# A Walk Across the Interface of a Minibinder and an SLOG-Associating 2TM Effector Domain

## The two chains and the site

The target is the SMODS and SLOG-associating 2TM effector domain-containing protein from Yoonia rosea, possibly one domain of it: MAALVWLLWPENLSVLSDPEPWFAFATACVFWIFTEFKTVEKSKATENDVRVARELLELHAGQFRFLLKETDLWQFISSEYYTNLGNFCDRWDREVLFFHDQQLNQQLEKLVKELSELHNKIAMNTVPVLLGGEFKTGFKQTRYVSEDEYDKLRAKSKEANSLASTAWQTLDEIVSKVRRTIPEATVKPL

The binder is a 65-residue minibinder, and the trials began from this sequence: MSLYEKLIIVKRRLERVTGADPDRKAQVMEFANNTIAMAAQPGKYSMRILRIHYARIKAAVDELS

Every structure and every outcome below came out of a model; nobody has yet checked any of them at the bench.

The site on the target combined three kinds of surface. Two helices contributed a polar, partly acidic face, including Ser79, Glu80, Thr83, Asp90, Asp93 and His119. A greasy strip ran through Ala123, Val127, Pro128 and Phe135. Between them lay stretches of exposed backbone, around Ala123 to Thr126 and at Pro128, which could hydrogen-bond to a suitable side chain.

The binder met this site with its second helix, its third helix and the loop joining them. In the starting model, Phe31, Asn34, Ala37 and Met38 on the second helix faced the greasy strip. Tyr45 and Ser46 in the loop sat near Ser79 and Thr83. On the third helix, Arg48 paired with the two aspartates, while Ile49, Ile52, His53 and Arg56 ran along the second target helix and the backbone beyond it.

Each trial changed the parent sequence, meaning the best design up to that point. It is worth guessing each outcome before reading on.

## The connecting loop and the second helix

The first trial combined p.Lys44Tyr and p.Tyr45Asn, neighbors in the binder's loop. Lys44 had only grazed the target's Thr83, while Tyr45 had rested against Ser79 and Phe135. Computed binding stayed about level, so the parent sequence was kept. Asn45 gave up the tyrosine's packing but hydrogen-bonded to the target's Asn87, and Tyr44 still only grazed Thr83. One polar contact may roughly have offset the lost packing.

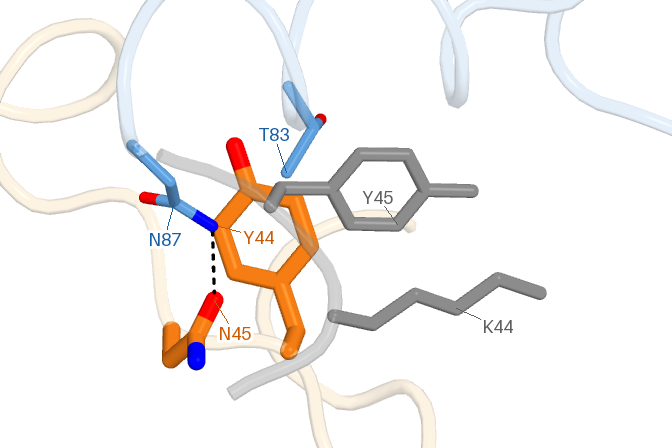
Close-up of p.Lys44Tyr and p.Tyr45Asn near the target's Thr83 and Asn87, with the old side chains in gray, the new ones in orange and the target's residues in blue. Dashes in these pictures mark polar contacts in a single prediction; the description keeps to bonds found in a majority of the models.

The second trial moved to the binder's second helix with p.Phe31Ile and p.Asn34Phe. Phe31 had packed against the target's Val127 and Pro128. The side chain of Asn34 had hydrogen-bonded to the backbone of Pro128 and also touched Phe135. The calculation strongly disfavored the pair, and the parent sequence stood. The model could not place this variant reliably, so its contacts cannot be read. One plausible factor is that phenylalanine cannot replace asparagine's hydrogen bond.

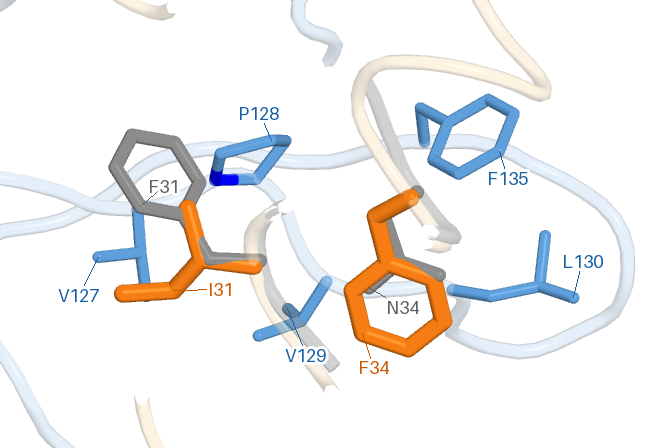
Close-up of p.Phe31Ile and p.Asn34Phe beside the target's Val127, Pro128, Val129, Leu130 and Phe135.

Position 34 came up again in the third trial, as p.Asn34Ile, together with p.Met47Gln at the start of the third helix. Asn34 had the same contacts as before, and Met47 had no steady contact with the target. This variant was predicted to bind much more weakly, and it was dropped. Ile34 still packed against the target's Pro128 and Phe135, but the hydrogen bond was gone, and the binder's Phe31 lost its contact with Pro128. The missing hydrogen bond is a likely contributor, though p.Met47Gln may have added to the drop.

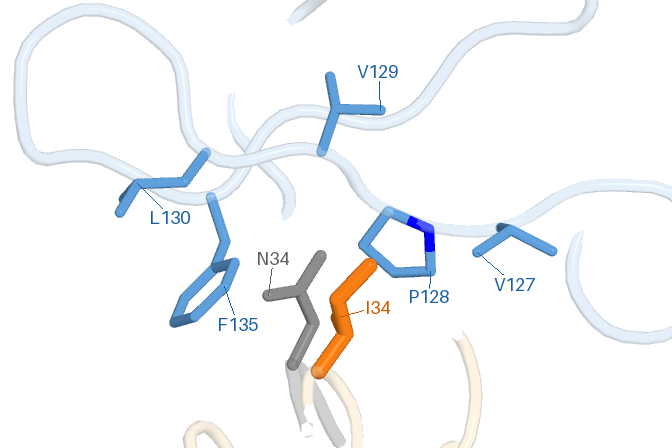
Close-up of p.Asn34Ile beside the target's Val127, Pro128, Val129, Leu130 and Phe135.

The fourth trial paired p.Met38Leu with p.Gln41Ile, near the end of the second helix and in the loop. Met38 had packed against the target's Pro128 and Phe135; Gln41 had just brushed Phe135. Computed binding went up, and both swaps were carried forward into a new parent sequence. Leu38 kept the methionine's contacts, and Ile41 made no steady contact of its own. Nearby, the binder's Tyr45 gained a hydrogen bond to the target's Thr137, and the backbone of Lys44 gained one to Thr83. The contacts do not show which swap deserved the credit.

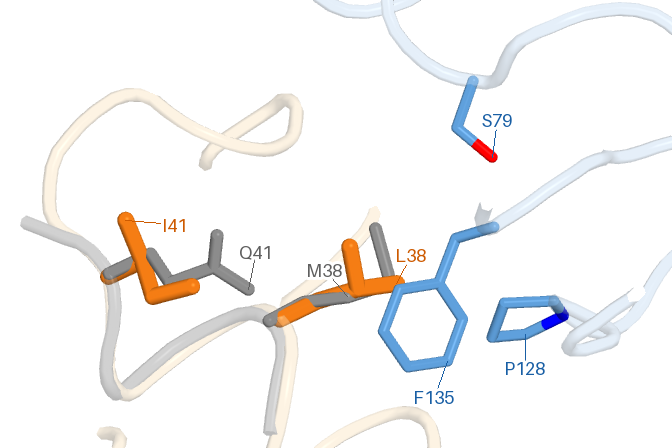
Close-up of p.Met38Leu and p.Gln41Ile near the target's Ser79, Pro128 and Phe135.

The fifth trial made a single loop swap, p.Lys44Asn. Lys44 now hydrogen-bonded to the target's Thr83 through its backbone. The result was a large predicted loss of binding, and the parent sequence remained in place. Asn44 kept that backbone hydrogen bond, but the binder's Tyr45 lost its contacts with Ser79 and Thr137, and Ser46 lost its own backbone hydrogen bond to Thr83. Disturbed neighbors may be part of the answer, but the contacts do not fully explain so large a drop.

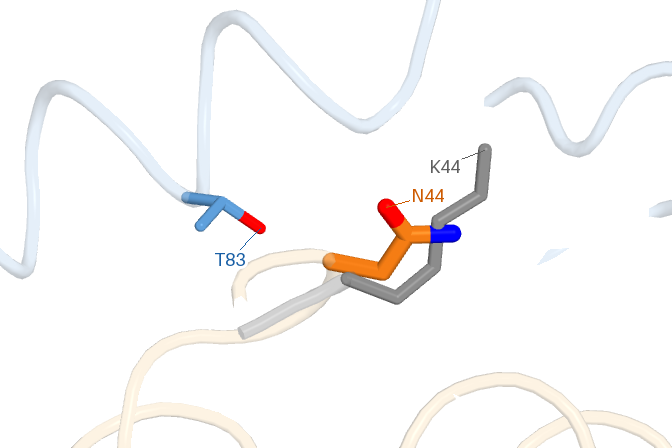
Close-up of p.Lys44Asn beside the target's Thr83.

## The third helix and its charged contacts

The sixth trial joined p.Thr35Arg on the second helix to p.Ile49Lys on the third. Thr35 had skimmed the target's Pro128, and Ile49 had packed against His119 and Ala123. The calculation disfavored this pair by a wide margin, so neither swap was kept. No dependable placement emerged for the variant, leaving no new contacts to interpret. A charged lysine is probably a poor replacement for a greasy isoleucine here, but the two swaps cannot be separated.

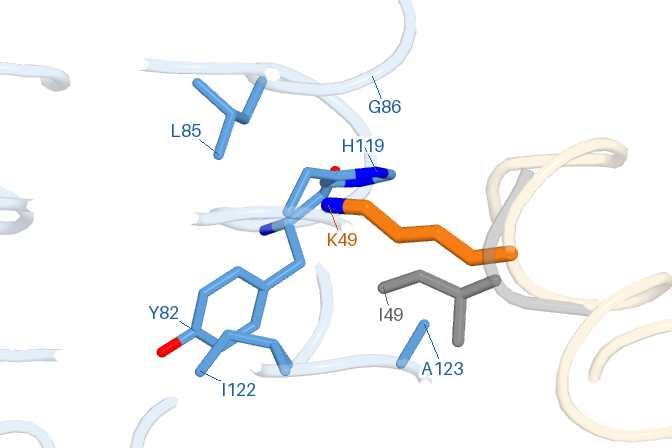
Close-up of p.Ile49Lys near the target's Tyr82, Leu85, Gly86, His119, Ile122 and Ala123.

Two arginines on the third helix changed in the seventh trial: p.Arg48Met and p.Arg56Lys. Arg48 had formed salt bridges with the target's Asp90 and Asp93 and packed against Cys89, Asp90 and His119. The side chain of Arg56 had hydrogen-bonded to the backbone of Ala123, Met124 and Thr126. Predicted binding fell sharply, and the parent sequence was retained. Met48 touched His119 and Asn120 but, being uncharged, could not form salt bridges. Lys56 held only the hydrogen bond to Met124's backbone. Both losses are plausible causes, with no way to apportion them.

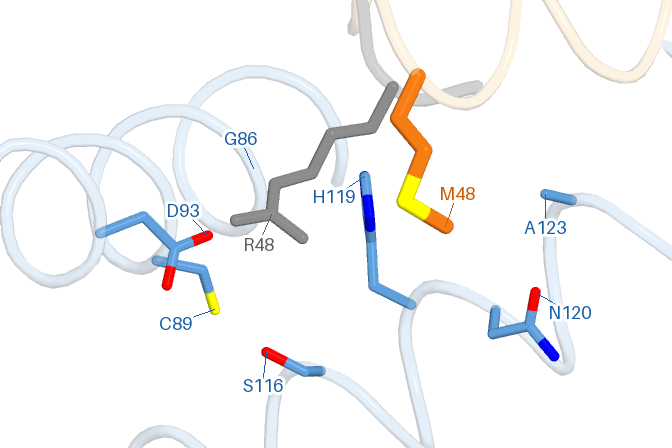
Close-up of p.Arg48Met near the target's Gly86, Cys89, Asp93, Ser116, His119, Asn120 and Ala123.

The eighth trial tested p.Tyr45Ser in the loop alongside p.Arg48Asn on the third helix. Tyr45 had packed against the target's Ser79 and hydrogen-bonded to Thr137, while Arg48 had the salt bridges just described. This version was predicted to bind more weakly, and the parent sequence went on unchanged. Ser45 did no more than graze Thr83. Asn48 hydrogen-bonded to His119 and Asn120 but left the aspartates without their charged partner, which probably contributed, as may the loss of the large tyrosine.

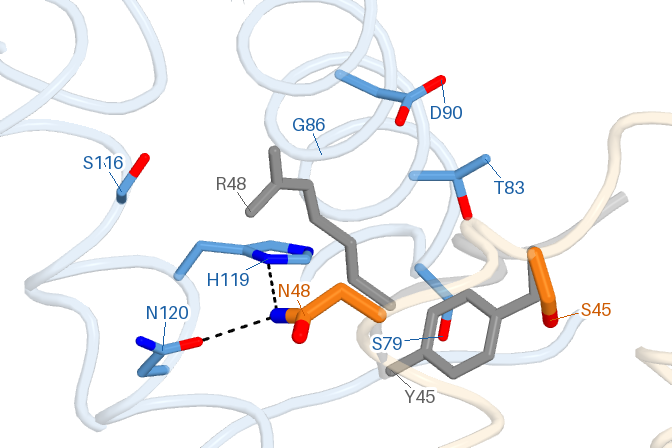
Close-up of p.Tyr45Ser and p.Arg48Asn near the target's Ser79, Thr83, Gly86, Asp90, Ser116, His119 and Asn120.

The ninth trial put the original methionine back on the second helix, p.Leu38Met, and added p.Met47Glu on the third. Leu38 had packed against the target's Pro128 and Phe135, and Met47 had no steady contact. Computed binding went down, so both swaps were set aside. Met38 made the same contacts as the leucine, and Glu47 made none that lasted. Elsewhere, the binder's Lys44 formed a salt bridge with the target's Glu80, while Tyr45 lost its hydrogen bond to Thr137. These mixed changes do not reveal which swap caused the decline.

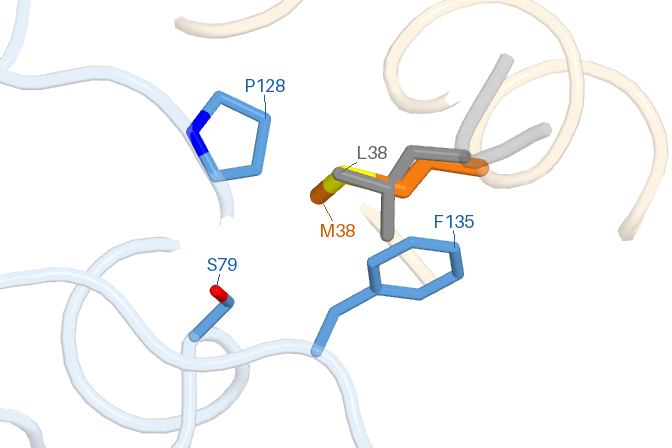
Close-up of p.Leu38Met near the target's Ser79, Pro128 and Phe135.

The tenth trial was one swap on the third helix, p.His53Trp. The side chain of His53 had hydrogen-bonded to the backbone of the target's Ala123 and packed against Ala123 and Pro128. The calculation favored the change, and Trp53 joined the parent sequence. Its side chain hydrogen-bonded to the backbone of both Ala123 and Thr126 and packed against Val127 and Pro128. Some loop hydrogen bonds disappeared, including the one between Tyr45 and Thr137. Tryptophan's larger aromatic surface, still able to hydrogen-bond, likely suited this mix of greasy and backbone surface.

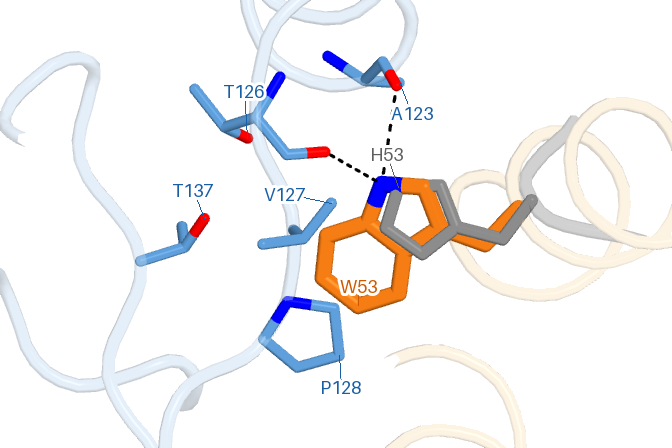
Close-up of p.His53Trp near the target's Ala123, Thr126, Val127, Pro128 and Thr137.

## The second helix, from core to edge

Three swaps arrived together in the eleventh trial: p.Met1Ser at the start of the chain, and p.Gln27Glu and p.Leu38Met on the second helix. Met1 had made no steady contact, Gln27 had lightly touched the target's Arg143, and Leu38 had packed against Pro128 and Phe135. The trio was predicted to bind more tightly, and all three swaps were carried forward. The listed contacts hardly changed: Met38 packed as leucine had, and Glu27 still only brushed Arg143. Opposite charges at that edge might have helped, but the trial cannot isolate the effect.

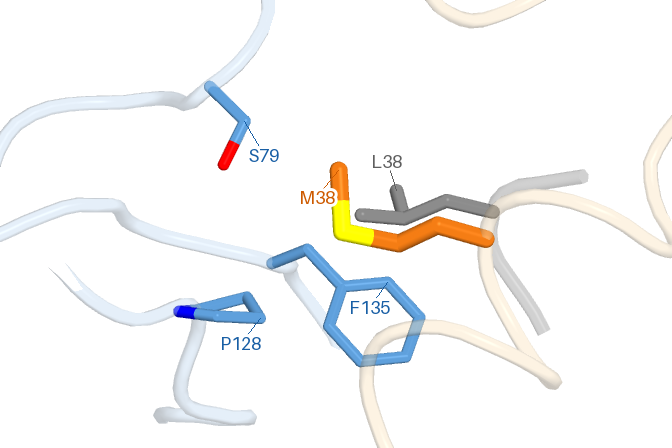
Close-up of p.Leu38Met near the target's Ser79, Pro128 and Phe135.

The twelfth trial combined p.Phe31Arg on the second helix with p.Ile52Val on the third. Phe31 had packed against the target's Val127 and Pro128, and Ile52 against Ala123. Computed binding dropped, and the parent sequence was left as it was. Arg31 kept only Val127, whereas Val52 packed against Ala123 and Met124. A charged side chain probably suited the greasy patch less well than phenylalanine, although p.Ile52Val may also have mattered.

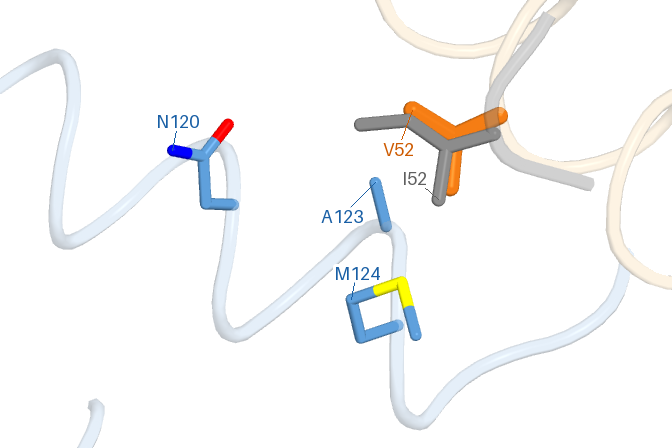
Close-up of p.Ile52Val near the target's Asn120, Ala123 and Met124.

In the thirteenth trial, p.Phe31Trp stood alone. It exchanged one aromatic side chain for a bulkier one where Phe31 had packed against the target's Val127 and Pro128. The calculation disfavored it, and phenylalanine stayed. Trp31 touched the same two residues, so the contacts do not explain the loss; a less comfortable fit for the extra bulk is one possibility.

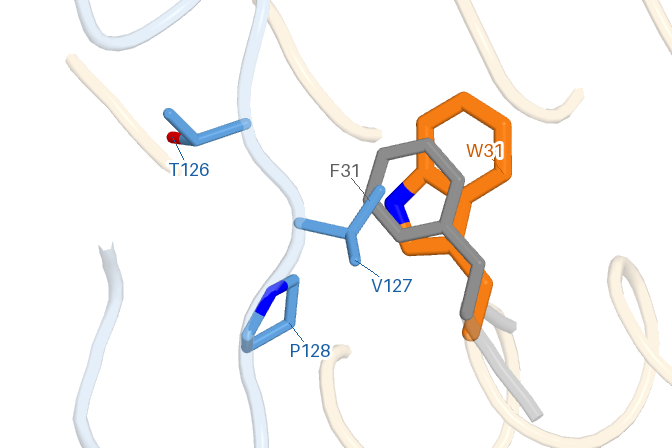
Close-up of p.Phe31Trp near the target's Thr126, Val127 and Pro128.

The fourteenth trial set p.Ala26Val beside p.Phe31Gln, both on the second helix. Ala26 had no steady contact, and Phe31 had its usual two. Predicted binding fell a long way, and the pair was rejected. Gln31 retained Val127 but not Pro128, and Val26 gained nothing lasting. Replacing a greasy ring with a polar chain likely hurt, though some of the loss could belong to p.Ala26Val.

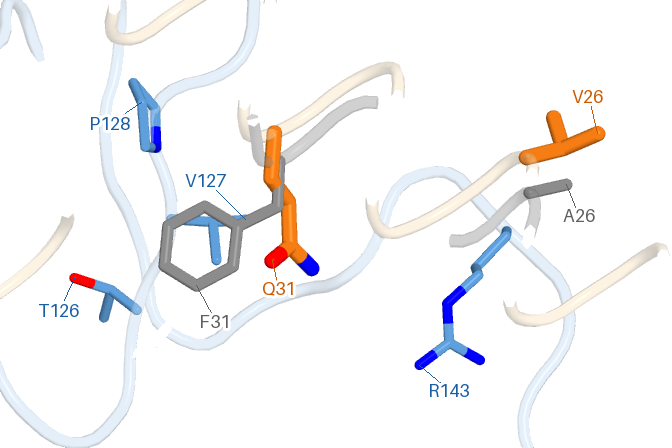
Close-up of p.Ala26Val and p.Phe31Gln near the target's Thr126, Val127, Pro128 and Arg143.

The fifteenth trial looked at the edge of the second helix with p.Asp23Ser. Asp23 had packed against the target's Tyr144. The prediction barely moved, and the parent sequence was kept. Ser23, a smaller residue, made no steady contact, which suggests that the touch on Tyr144 contributed little.

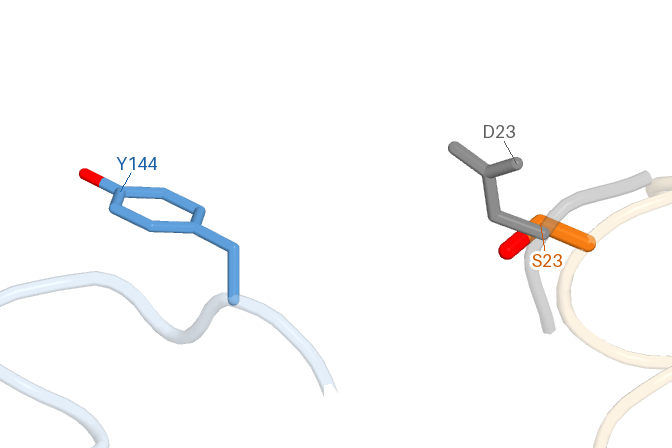
Close-up of p.Asp23Ser beside the target's Tyr144.

## Back to the loop

The sixteenth trial was p.Ser46Asp. Ser46 had packed against the target's Thr83 and hydrogen-bonded to it through its backbone. Computed binding was essentially unchanged, so serine remained. Asp46 still packed against Thr83, but it exchanged the backbone hydrogen bond for one to His119. That trade may account for the even result.

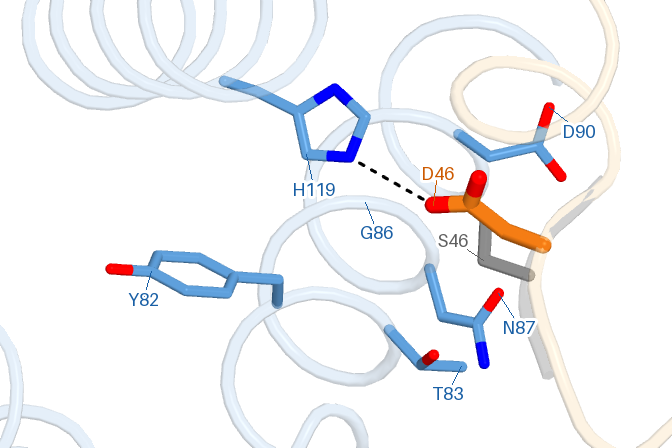
Close-up of p.Ser46Asp near the target's Tyr82, Thr83, Gly86, Asn87, Asp90 and His119.

With the last trial done, the best design was the parent sequence set in the eleventh: SSLYEKLIIVKRRLERVTGADPDRKAEVMEFANNTIAMAAIPGKYSMRILRIWYARIKAAVDELS

It differed from the start by p.Met1Ser, p.Gln27Glu, p.Gln41Ile and p.His53Trp, with position 38 back to methionine. It was predicted to bind far more tightly than the starting design, and its interface was modelled with confidence.

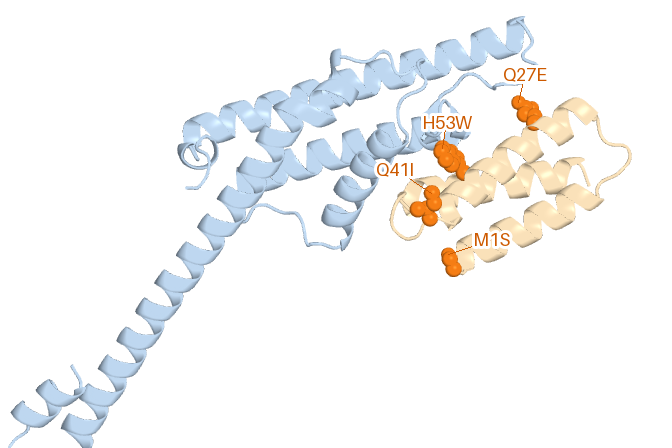
The whole final complex, with the target in pale blue, the binder in pale orange and the side chains that differ from the start shown as orange spheres.

## What this target wants from a binder

The predictions favor a greasy aromatic at binder position 31, facing the target's Val127 and Pro128. Phenylalanine was preferred to tryptophan in a direct comparison. Isoleucine, arginine and glutamine also fared worse, though each came with another swap. At position 34, the predictions favor asparagine, whose side chain can reach the backbone of Pro128. Both greasy replacements accompanied large losses, again in pairs.

The clearest gain was tryptophan at position 53, tested alone, where a large aromatic that can also hydrogen-bond met Val127, Pro128 and nearby backbone. Arginine looks best at 48, opposite Asp90 and Asp93, and at 56, near the backbone from Ala123 to Thr126, but their replacements were never tested singly. Position 49 probably wants a greasy residue, and a lysine there is best avoided.

Other positions call for more caution. Methionine and leucine made equivalent contacts at 38, and the trials do not settle which is better. Isoleucine at 41 and glutamate at 27 arrived in favorable combinations, so their own worth is unproven. In the loop, asparagine at 44 is best avoided, while tyrosine at 45 is a reasonable default. Positions 23 and 46 tolerated the single swaps tried, which makes them sensible places to vary when other needs arise.